# Recognition of the RimM PRC barrel by an antibody Fv

The target is the PRC barrel domain of ribosome maturation factor RimM from Bacillus cytotoxicus.

Target sequence: EGEYYYHEVIGCKVVTENGEELGTITEILSPGANDVWVIKRPKGQDLLIPYIDDIVLQVNVEQKQVTIHVMEGL

Starting Fv, numbered sequentially along each chain: VH: QVQLVQSGAEVKKPGASVKVSCKAFGYTFTNYIIHWVRQAPGQGLEWVGWIVPIVGATRYAQKFQGRVTMTRDTSISTAYMELSRLRSDDTAVYYCARASLYNPNELDSWGQGTMVTVSS VL: DIQMTQSPSSVSASVGDRVTIACQASQYIDKNLNWYQQRPGKAPQLLIYKADSLQSGVPSRFSGSGSGTDFTLTINSLQPEDFATYYCQQYGVYPSTFGGGTKLEIK

Predicted starting complex, target first:
């Protein structure tokens, strides 16, 4: 129920609400209750995306795509 | 104005623990990452780890795994680093520094540092 | 871990000089490199990010260049306040690592 195995998430393309493509999930940091997804970009450093409802809006494992809300301050 | 204010200097004996605090001002604490970096006297910079305050996720350098714990209290915009089983080569200035989630390795604001001295 | 080698370990120069500091990565890191300035007794400050982008509030006499494995920090028209130690930091490969530093002394 909103839980995903690592194999289902690794390799997903990450896009913003506006359709901007940010990169691909390459690693999941699992320190306990909440994960942080590591997104490799074509240019620039990796992004750290907390897996919480306010940030991760949609996960489509069939299409290998995740939609996120870009927080201000970034 | 962004500012990170750290707790004061500590003197500890080998085997003890130390907990250093880092209070954030002038920005939304939960929108950024807090790194901890140390500097032994006369030496360069060494990364200890980071915490993502909004969720409490942490990552530590391998050499500190098992001895370091990073926490935070979002209600007072404060991050903490606790280092246990101290030994003399842990003597260093410990800095907190922030970075954005989109540029998580760009340490754009640093605390003033906390000197931790470990001596017999 | 990627080793970052800075050279020279120290340099002396006069006010008004142009100074170049080098940083070399043991592996390809693209432009994933920052430069920091640390004045004596103070915390480090970010000068340059992404190899060549100037951090807000940093004087334009500072510039960075490089990609891949070889990077330079250049200070044009050295000023007395530039006396400091300079560190590079790579973040192209986890874990992020710092160079050993270059101490800049003003004659």
């Amino acid at each position: 129920e909103g839980e995903y195995y690592y194999h289902e998430v690794i390799g997903c393309k990450v896009v913003t609400e506006n359709g901007e493509e940010l990169g691909t999930i390459t690693e999941i940091l699992s320190p306990g209750a909440n994960d942080v997804w590591v997104i490799k970009r074509p240019k620039g450093q990796d992004l750290l995306i907390p897996y919480i409802d306010d940030i991760v809006l949609q996960v489509n494992v069939e299409q290998k795509q995740v939609t996120i809300h870009v927080m201000e301050g970034l | 104005q962004v500012q990170l204010v750290q707790s004061g200097a500590e003197v500890k004996k080998p085997g003890a623990s130390v907990k250093v605090s880092c209070k954030a001002f002038g920005y939304t604490f939960t929108n950024y990452i807090i790194h901890w970096v140390r500097q032994a006297p006369g030496q360069g910079l060494e990364w200890v780890g980071w915490i993502v305050p909004i969720v409490g996720a942490t990552r530590y350098a391998q050499k500190f795994q098992g001895r370091v714990t990073m926490t935070r209290d979002t209600s007072i915009s404060t991050a903490y680093m606790e280092l246990s089983r101290l030994r003399s080569d842990d003597t260093a200035v410990y800095y907190c520094a922030r970075a954005s989630l989109y540029n998580p390795n760009e340490l754009d604001s640093w605390g003033q540092g906390t000197m931790v001295t470990v001596s017999s | 871990d990627i080793q970052m080698t800075q050279s020279p370990s120290s340099v002396s120069a006069s006010v008004g000089d142009r100074v170049t500091i080098a940083c070399q990565a043991s592996q390809y890191i693209d432009k994933n490199l920052n430069w920091y300035q640390q004045r004596p007794g103070k915390a480090p400050q970010l000068l340059i990010y992404k190899a060549d982008s100037l951090q807000s509030g940093v004087p334009s006499r500072f510039s960075g260049s490089g990609s891949g494995t070889d990077f330079t920090l250049t200070i044009n028209s050295l000023q007395p306040e530039d006396f400091a130690t300079y560190y590079c930091q790579q973040y192209g490969v986890y874990p992020s690592t710092f160079g050993g530093g270059t101490k800049l002394e003003i004659k």

All structures and outcomes described here come from computation, and none has been measured by experiment.

## The tip of CDR-H3

The first variant carries VH N103E in CDR-H3, where the asparagine lies against target Q45 and hydrogen-bonds to it. When this substitution enters the binder, predicted affinity holds, and the starting design remains the running best. The glutamate keeps both contacts and adds a salt bridge to target R41, which brings no evident benefit in this setting.

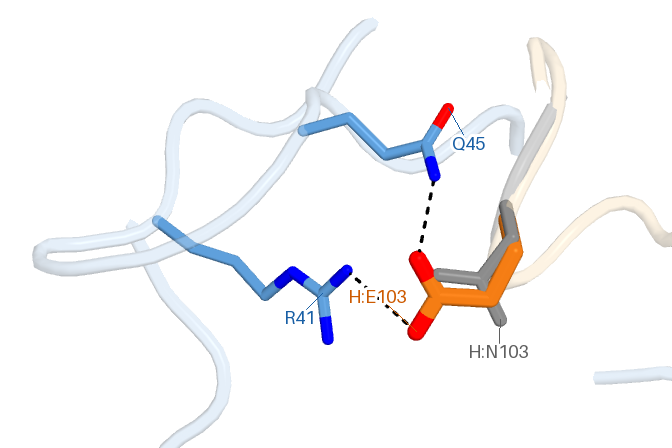
VH N103E beside target R41 and Q45, with the old side chain gray, the new one orange and target residues blue. These views use one predicted model apiece and draw its polar contacts as dashes; some don't hold up in repeat predictions, and the text doesn't count them.

Next door, VH Y102R replaces a tyrosine that rests on target L47 and L74. The consequence is better modelled binding, and the variant becomes the running best. The arginine forms a salt bridge with target E20, still touches L74 and hydrogen-bonds to that residue's backbone. Its own backbone bonds to target R41 and G73, although its charge lies close to the like charge of R41.

Elsewhere, VH T28 and Y32 gain contact with target E72, and VH L101 gains a backbone hydrogen bond to target G73. The new charge pair and a closer hold on the target's C-terminal tail probably outweigh any repulsion.

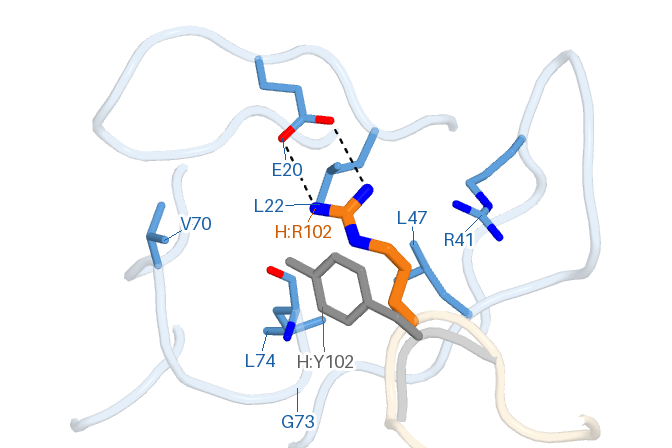
VH Y102R among target E20, L22, R41, L47, G73 and L74.

VH N103E is now made alongside VH R102, where the asparagine hydrogen-bonds to target R41. The model suggests that it enhances recognition, and it is carried forward. The glutamate again pairs with target R41 and engages Q45. Its charge may now ease the repulsion between the two arginines, which would explain why its value depends on its neighbor.

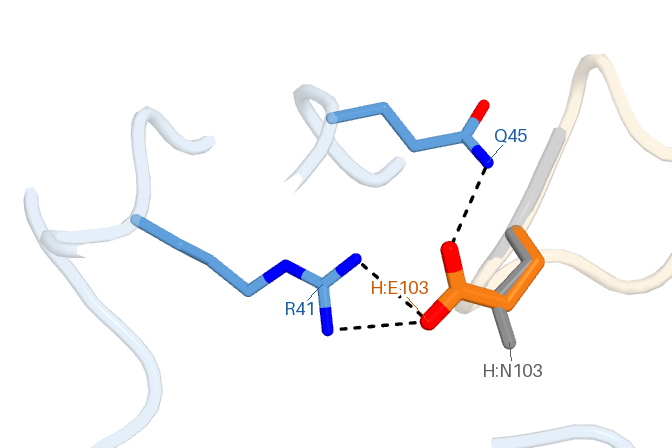
VH N103E with target R41 and Q45.

## The heavy chain over the strands and adjoining loops

VH T28V, I33V and P104N come together. In CDR-H1, T28 hydrogen-bonds to target E72 and I33 touches target L48, while P104 in CDR-H3 lies along target Q45 through L48. With these in the binder, predicted affinity falls sharply, and the variant is set aside. No reliable bound structure emerges. Losing a hydrogen bond, nonpolar surface or proline's rigidity could each contribute.

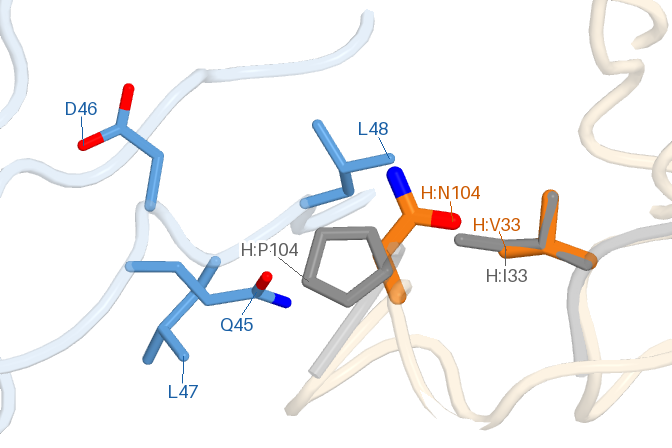
VH P104N and I33V with target Q45, D46, L47 and L48.

Another variant combines VH A57V, N105L and E106D. A57 in CDR-H2 only grazes target V36, and the two CDR-H3 residues hydrogen-bond to target Q45. Computed binding improves, and all three substitutions join the running best. The valine fits against target P31 and V36, the leucine retains only the backbone bond to Q45, and the aspartate still bonds to Q45. Fuller nonpolar packing is a plausible reason, but no substitution can be credited separately.

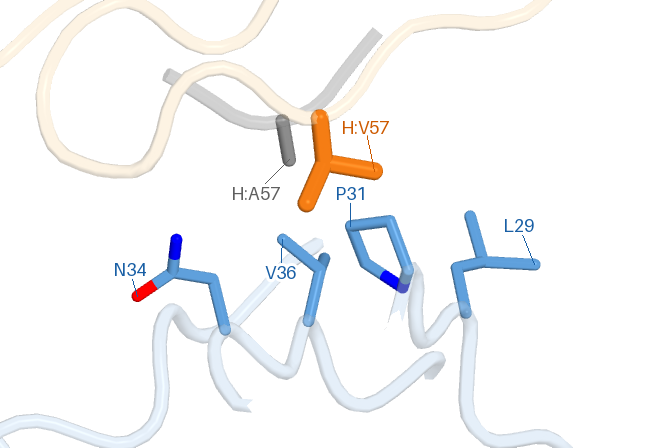
VH A57V with target L29, P31, N34 and V36.

VH S100T adds a methyl group to a CDR-H3 serine lying against target G73. The model suggests that recognition is unaffected, so the serine stays. Threonine makes the same contact, and a salt bridge appears between VL D30 and target K43 without apparent advantage.

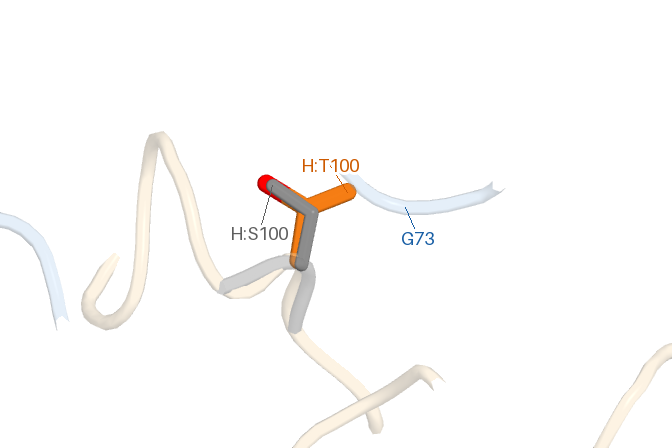
VH S100T beside target G73.

VH I54V shortens a CDR-H2 side chain that covers target P50 and I52. With valine in place, expected affinity holds, and the running best is unchanged. Valine reaches both residues, so the extra carbon of isoleucine seems dispensable.

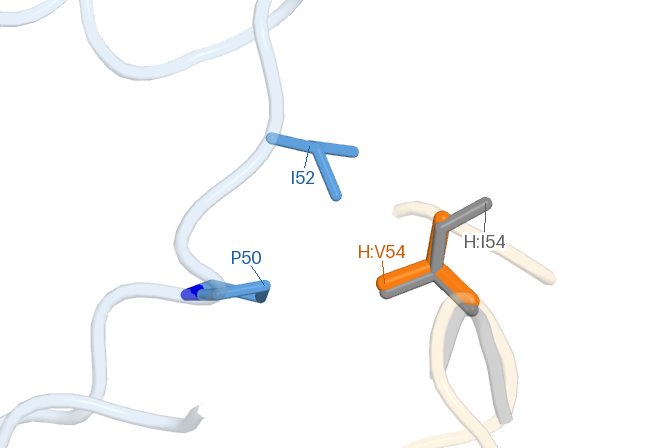
VH I54V with target P50 and I52.

## The light chain beside target Q45

VL Y91W enlarges the CDR-L3 ring that leans on target Q45. Here modelled binding worsens, and the tyrosine is kept. Tryptophan touches target G44 as well as Q45, so the contacts alone do not explain the loss. Its bulk may be awkward to accommodate.

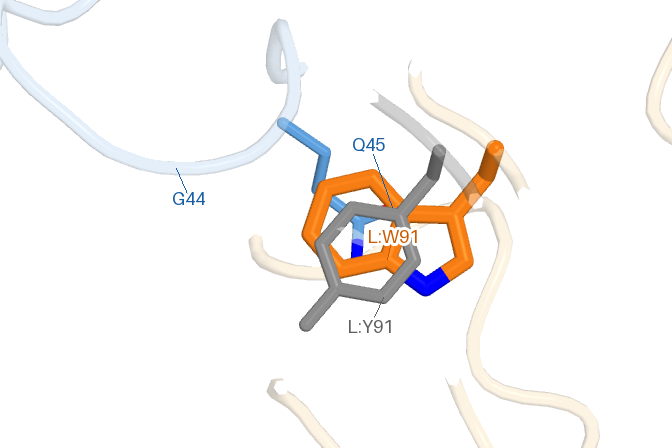
VL Y91W with target G44 and Q45.

VL Y91H replaces the same tyrosine with a smaller, more polar ring. The model suggests little effect on recognition, and the substitution is not adopted. Histidine still meets target Q45, which seems to suffice. The salt bridge from VH R59 to target E27 disappears, hinting that it is not essential.

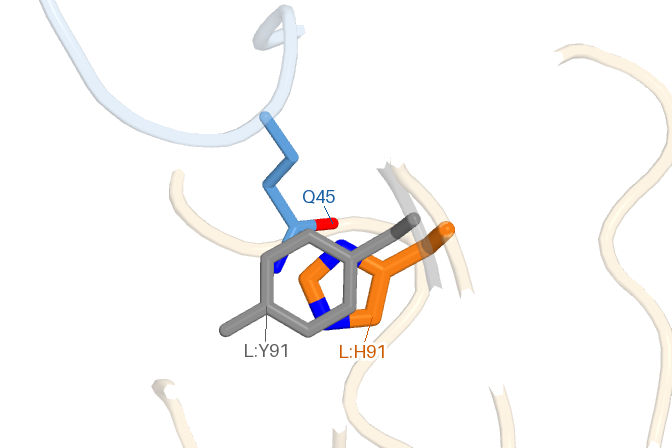
VL Y91H beside target Q45.

VH I33V and S100T are next joined by VL N32D. The VH residues touch target L48 and G73 respectively, and the CDR-L1 asparagine skims target G44 and Q45. When all three go in, predicted affinity stays level, and the running best stands. The valine nearly loses L48, the threonine stays on G73, the aspartate just brushes G44, and VH N31 gains packing against target E72. Tolerance of VH I33V here points toward VH T28V or P104N in the earlier sharp loss, without proving either responsible.

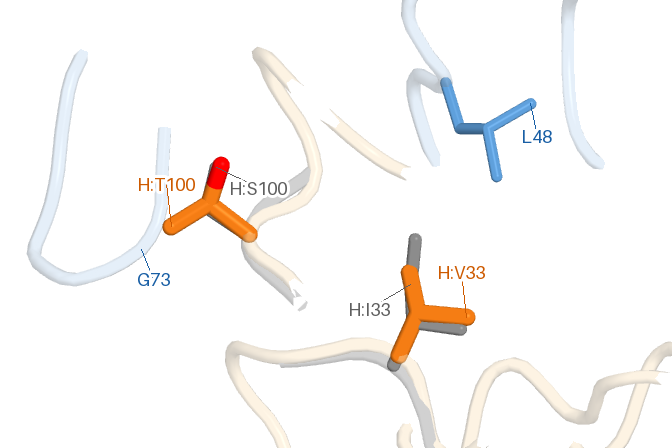
VH S100T and I33V with target L48 and G73.

## CDR-H3, CDR-H1 and the target's loops

VH R102Y and E103N restore two starting residues, accompanied by VL S96T in CDR-L3. The VH pair forms salt bridges to target E20 and R41, while the serine has no consistent target contact. The consequence is much worse computed binding, and the variant is dropped.

The tyrosine lies on target L22, L47 and L74, the asparagine scarcely reaches R41 and Q45, and the threonine finds no lasting partner. Hydrogen bonds from VH N31 and L101 to the target's tail also vanish. Nonpolar contact apparently cannot replace this polar network.

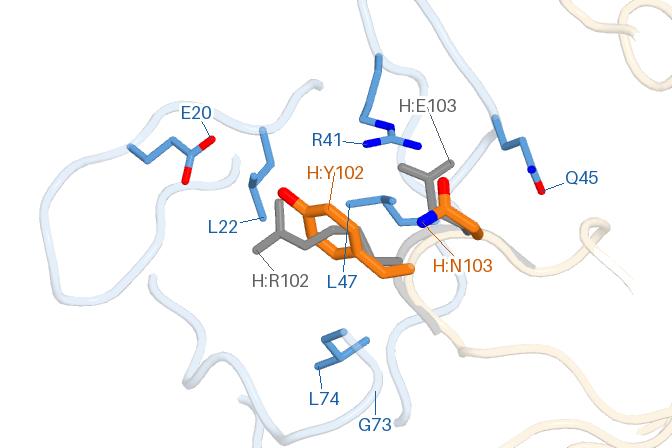
VH R102Y and E103N among target E20, L22, R41, Q45, L47 and L74.

VH Y27S, Y32L and S100R all face the target's tail. In CDR-H1, Y27 grazes target E72, while Y32 hydrogen-bonds to it and covers both E72 and G73. VH S100 also touches G73. The model suggests that the combination severely hinders recognition, and it is not kept.

The new serine bonds to E72 and the arginine stays on G73, but the leucine loses steady contact. VH T28 loses its bond to E72, and VH L101 and P104 slip off target L48 and L47 respectively, although VH R102 gains L47. The disturbance seems to spread across both loops, and its source is not isolated.

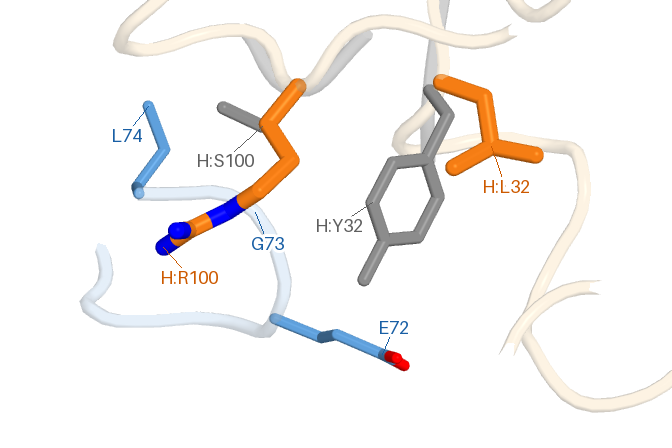
VH Y32L and S100R with target E72, G73 and L74.

VH E103N alone removes the glutamate that pairs with target R41 and bonds to Q45. When it is introduced, predicted affinity falls, so the glutamate stays. Asparagine manages only a hydrogen bond to R41, supporting the inference that a negative charge matters beside VH R102.

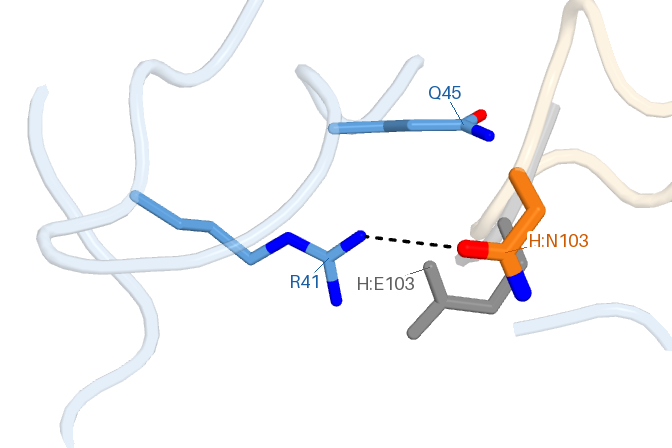
VH E103N with target R41 and Q45.

VH R102Y and E103N return with VH D106K, replacing the partners of target E20, R41 and Q45. Modelled binding worsens greatly, and the running best is retained. The complex is too uncertain for contacts to be assigned. Since the two reversions have already accompanied a large loss, the lysine's own effect is unknown.

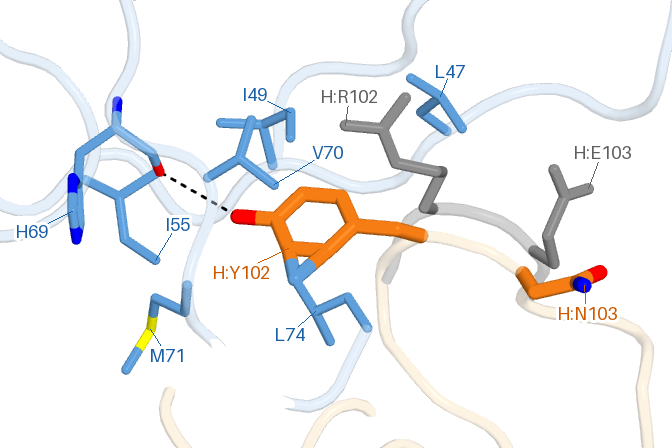
VH R102Y and E103N with target L47, I49, I55, H69, V70, M71 and L74.

VH L101E alters a CDR-H3 leucine that sits on target L48 and P50 and makes backbone hydrogen bonds to L48 and G73. The model suggests that recognition is strongly impaired, and the leucine is kept. No dependable binding arrangement is found. The likely cause is the cost of stripping water from a carboxylate to place it against a nonpolar patch.

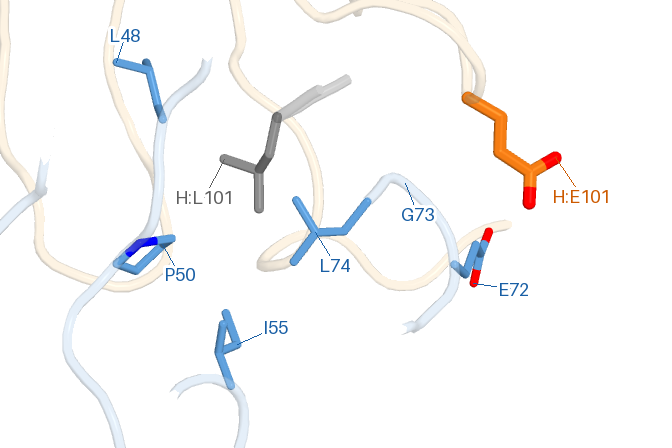
VH L101E laid onto the earlier design's pose, with target L48, P50, I55, E72, G73 and L74.

## The flanks of CDR-H3 and CDR-L3

VH S100Q and L105T are combined with VL Y91Q. The serine touches target G73, the leucine's backbone bonds to target Q45, and the tyrosine rests on Q45. With these in the binder, expected affinity holds, and none is carried forward. The contacts persist, the threonine and VL N32 add hydrogen bonds to Q45, and VH N31 settles against target E72. The added bonds may merely replace bonds to water.

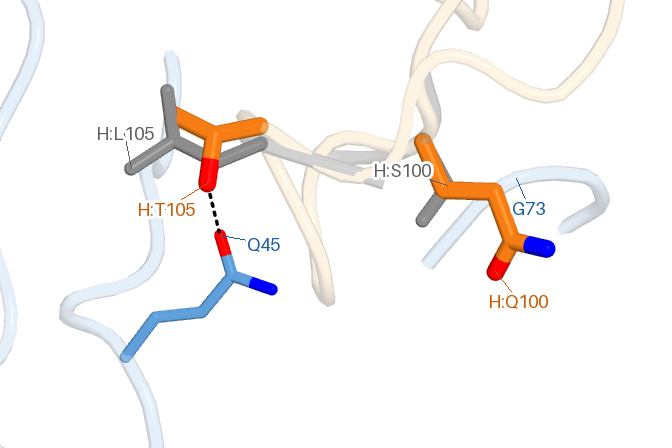
VH L105T and S100Q with target Q45 and G73.

VL G92D adds a charge at a CDR-L3 glycine that has no regular contact with the target. Computed binding is about the same, and the glycine remains. The aspartate likewise finds no partner, presumably because it lies outside the interface.

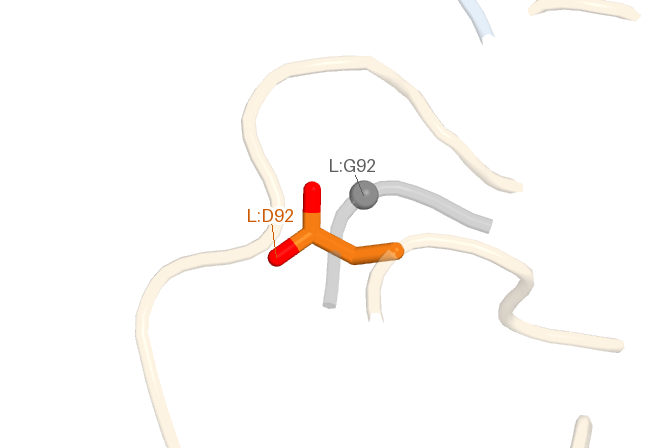
VL G92D, with no target residue close enough to be drawn.

## The interface as a whole

The overall best design carries VH A57V, Y102R, N103E, N105L and E106D. It is predicted to bind far better than the starting Fv, with a confidently modelled interface.

Final Fv: VH: QVQLVQSGAEVKKPGASVKVSCKAFGYTFTNYIIHWVRQAPGQGLEWVGWIVPIVGVTRYAQKFQGRVTMTRDTSISTAYMELSRLRSDDTAVYYCARASLREPLDLDSWGQGTMVTVSS VL: DIQMTQSPSSVSASVGDRVTIACQASQYIDKNLNWYQQRPGKAPQLLIYKADSLQSGVPSRFSGSGSGTDFTLTINSLQPEDFATYYCQQYGVYPSTFGGGTKLEIK

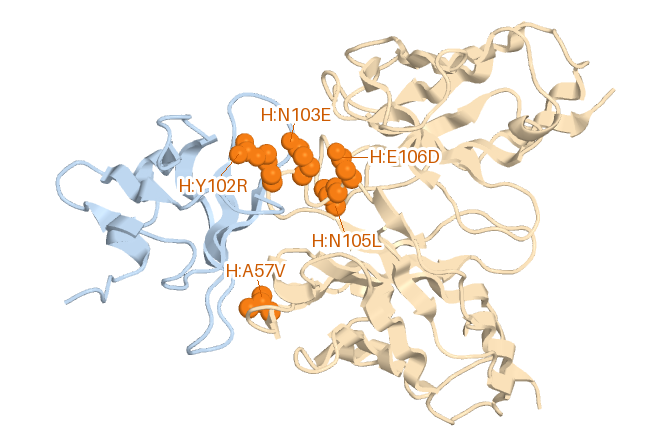
The final complex, with the target pale blue, the binder pale orange and side chains that differ from the start as orange spheres.

The predictions favor a CDR-H3 that joins a nonpolar anchor to complementary charges: leucine at VH 101 on target L48 and P50, arginine at VH 102 facing target E20, and, once that arginine is present, glutamate at VH 103 facing target R41. They also favor keeping VH T28 and Y32 as hydrogen-bond partners for target E72, VH P104 along target Q45 through L48, and VH V57 on target P31 and V36, though this evidence comes only from combined substitutions.

Modest changes are tolerated at VH 54, VH 100 and VL 91, and extra polar contacts do not reliably raise predicted affinity. The predictions argue against a negative charge at VH 101, tryptophan at VL 91, and removal of the charged pair at VH 102 and 103.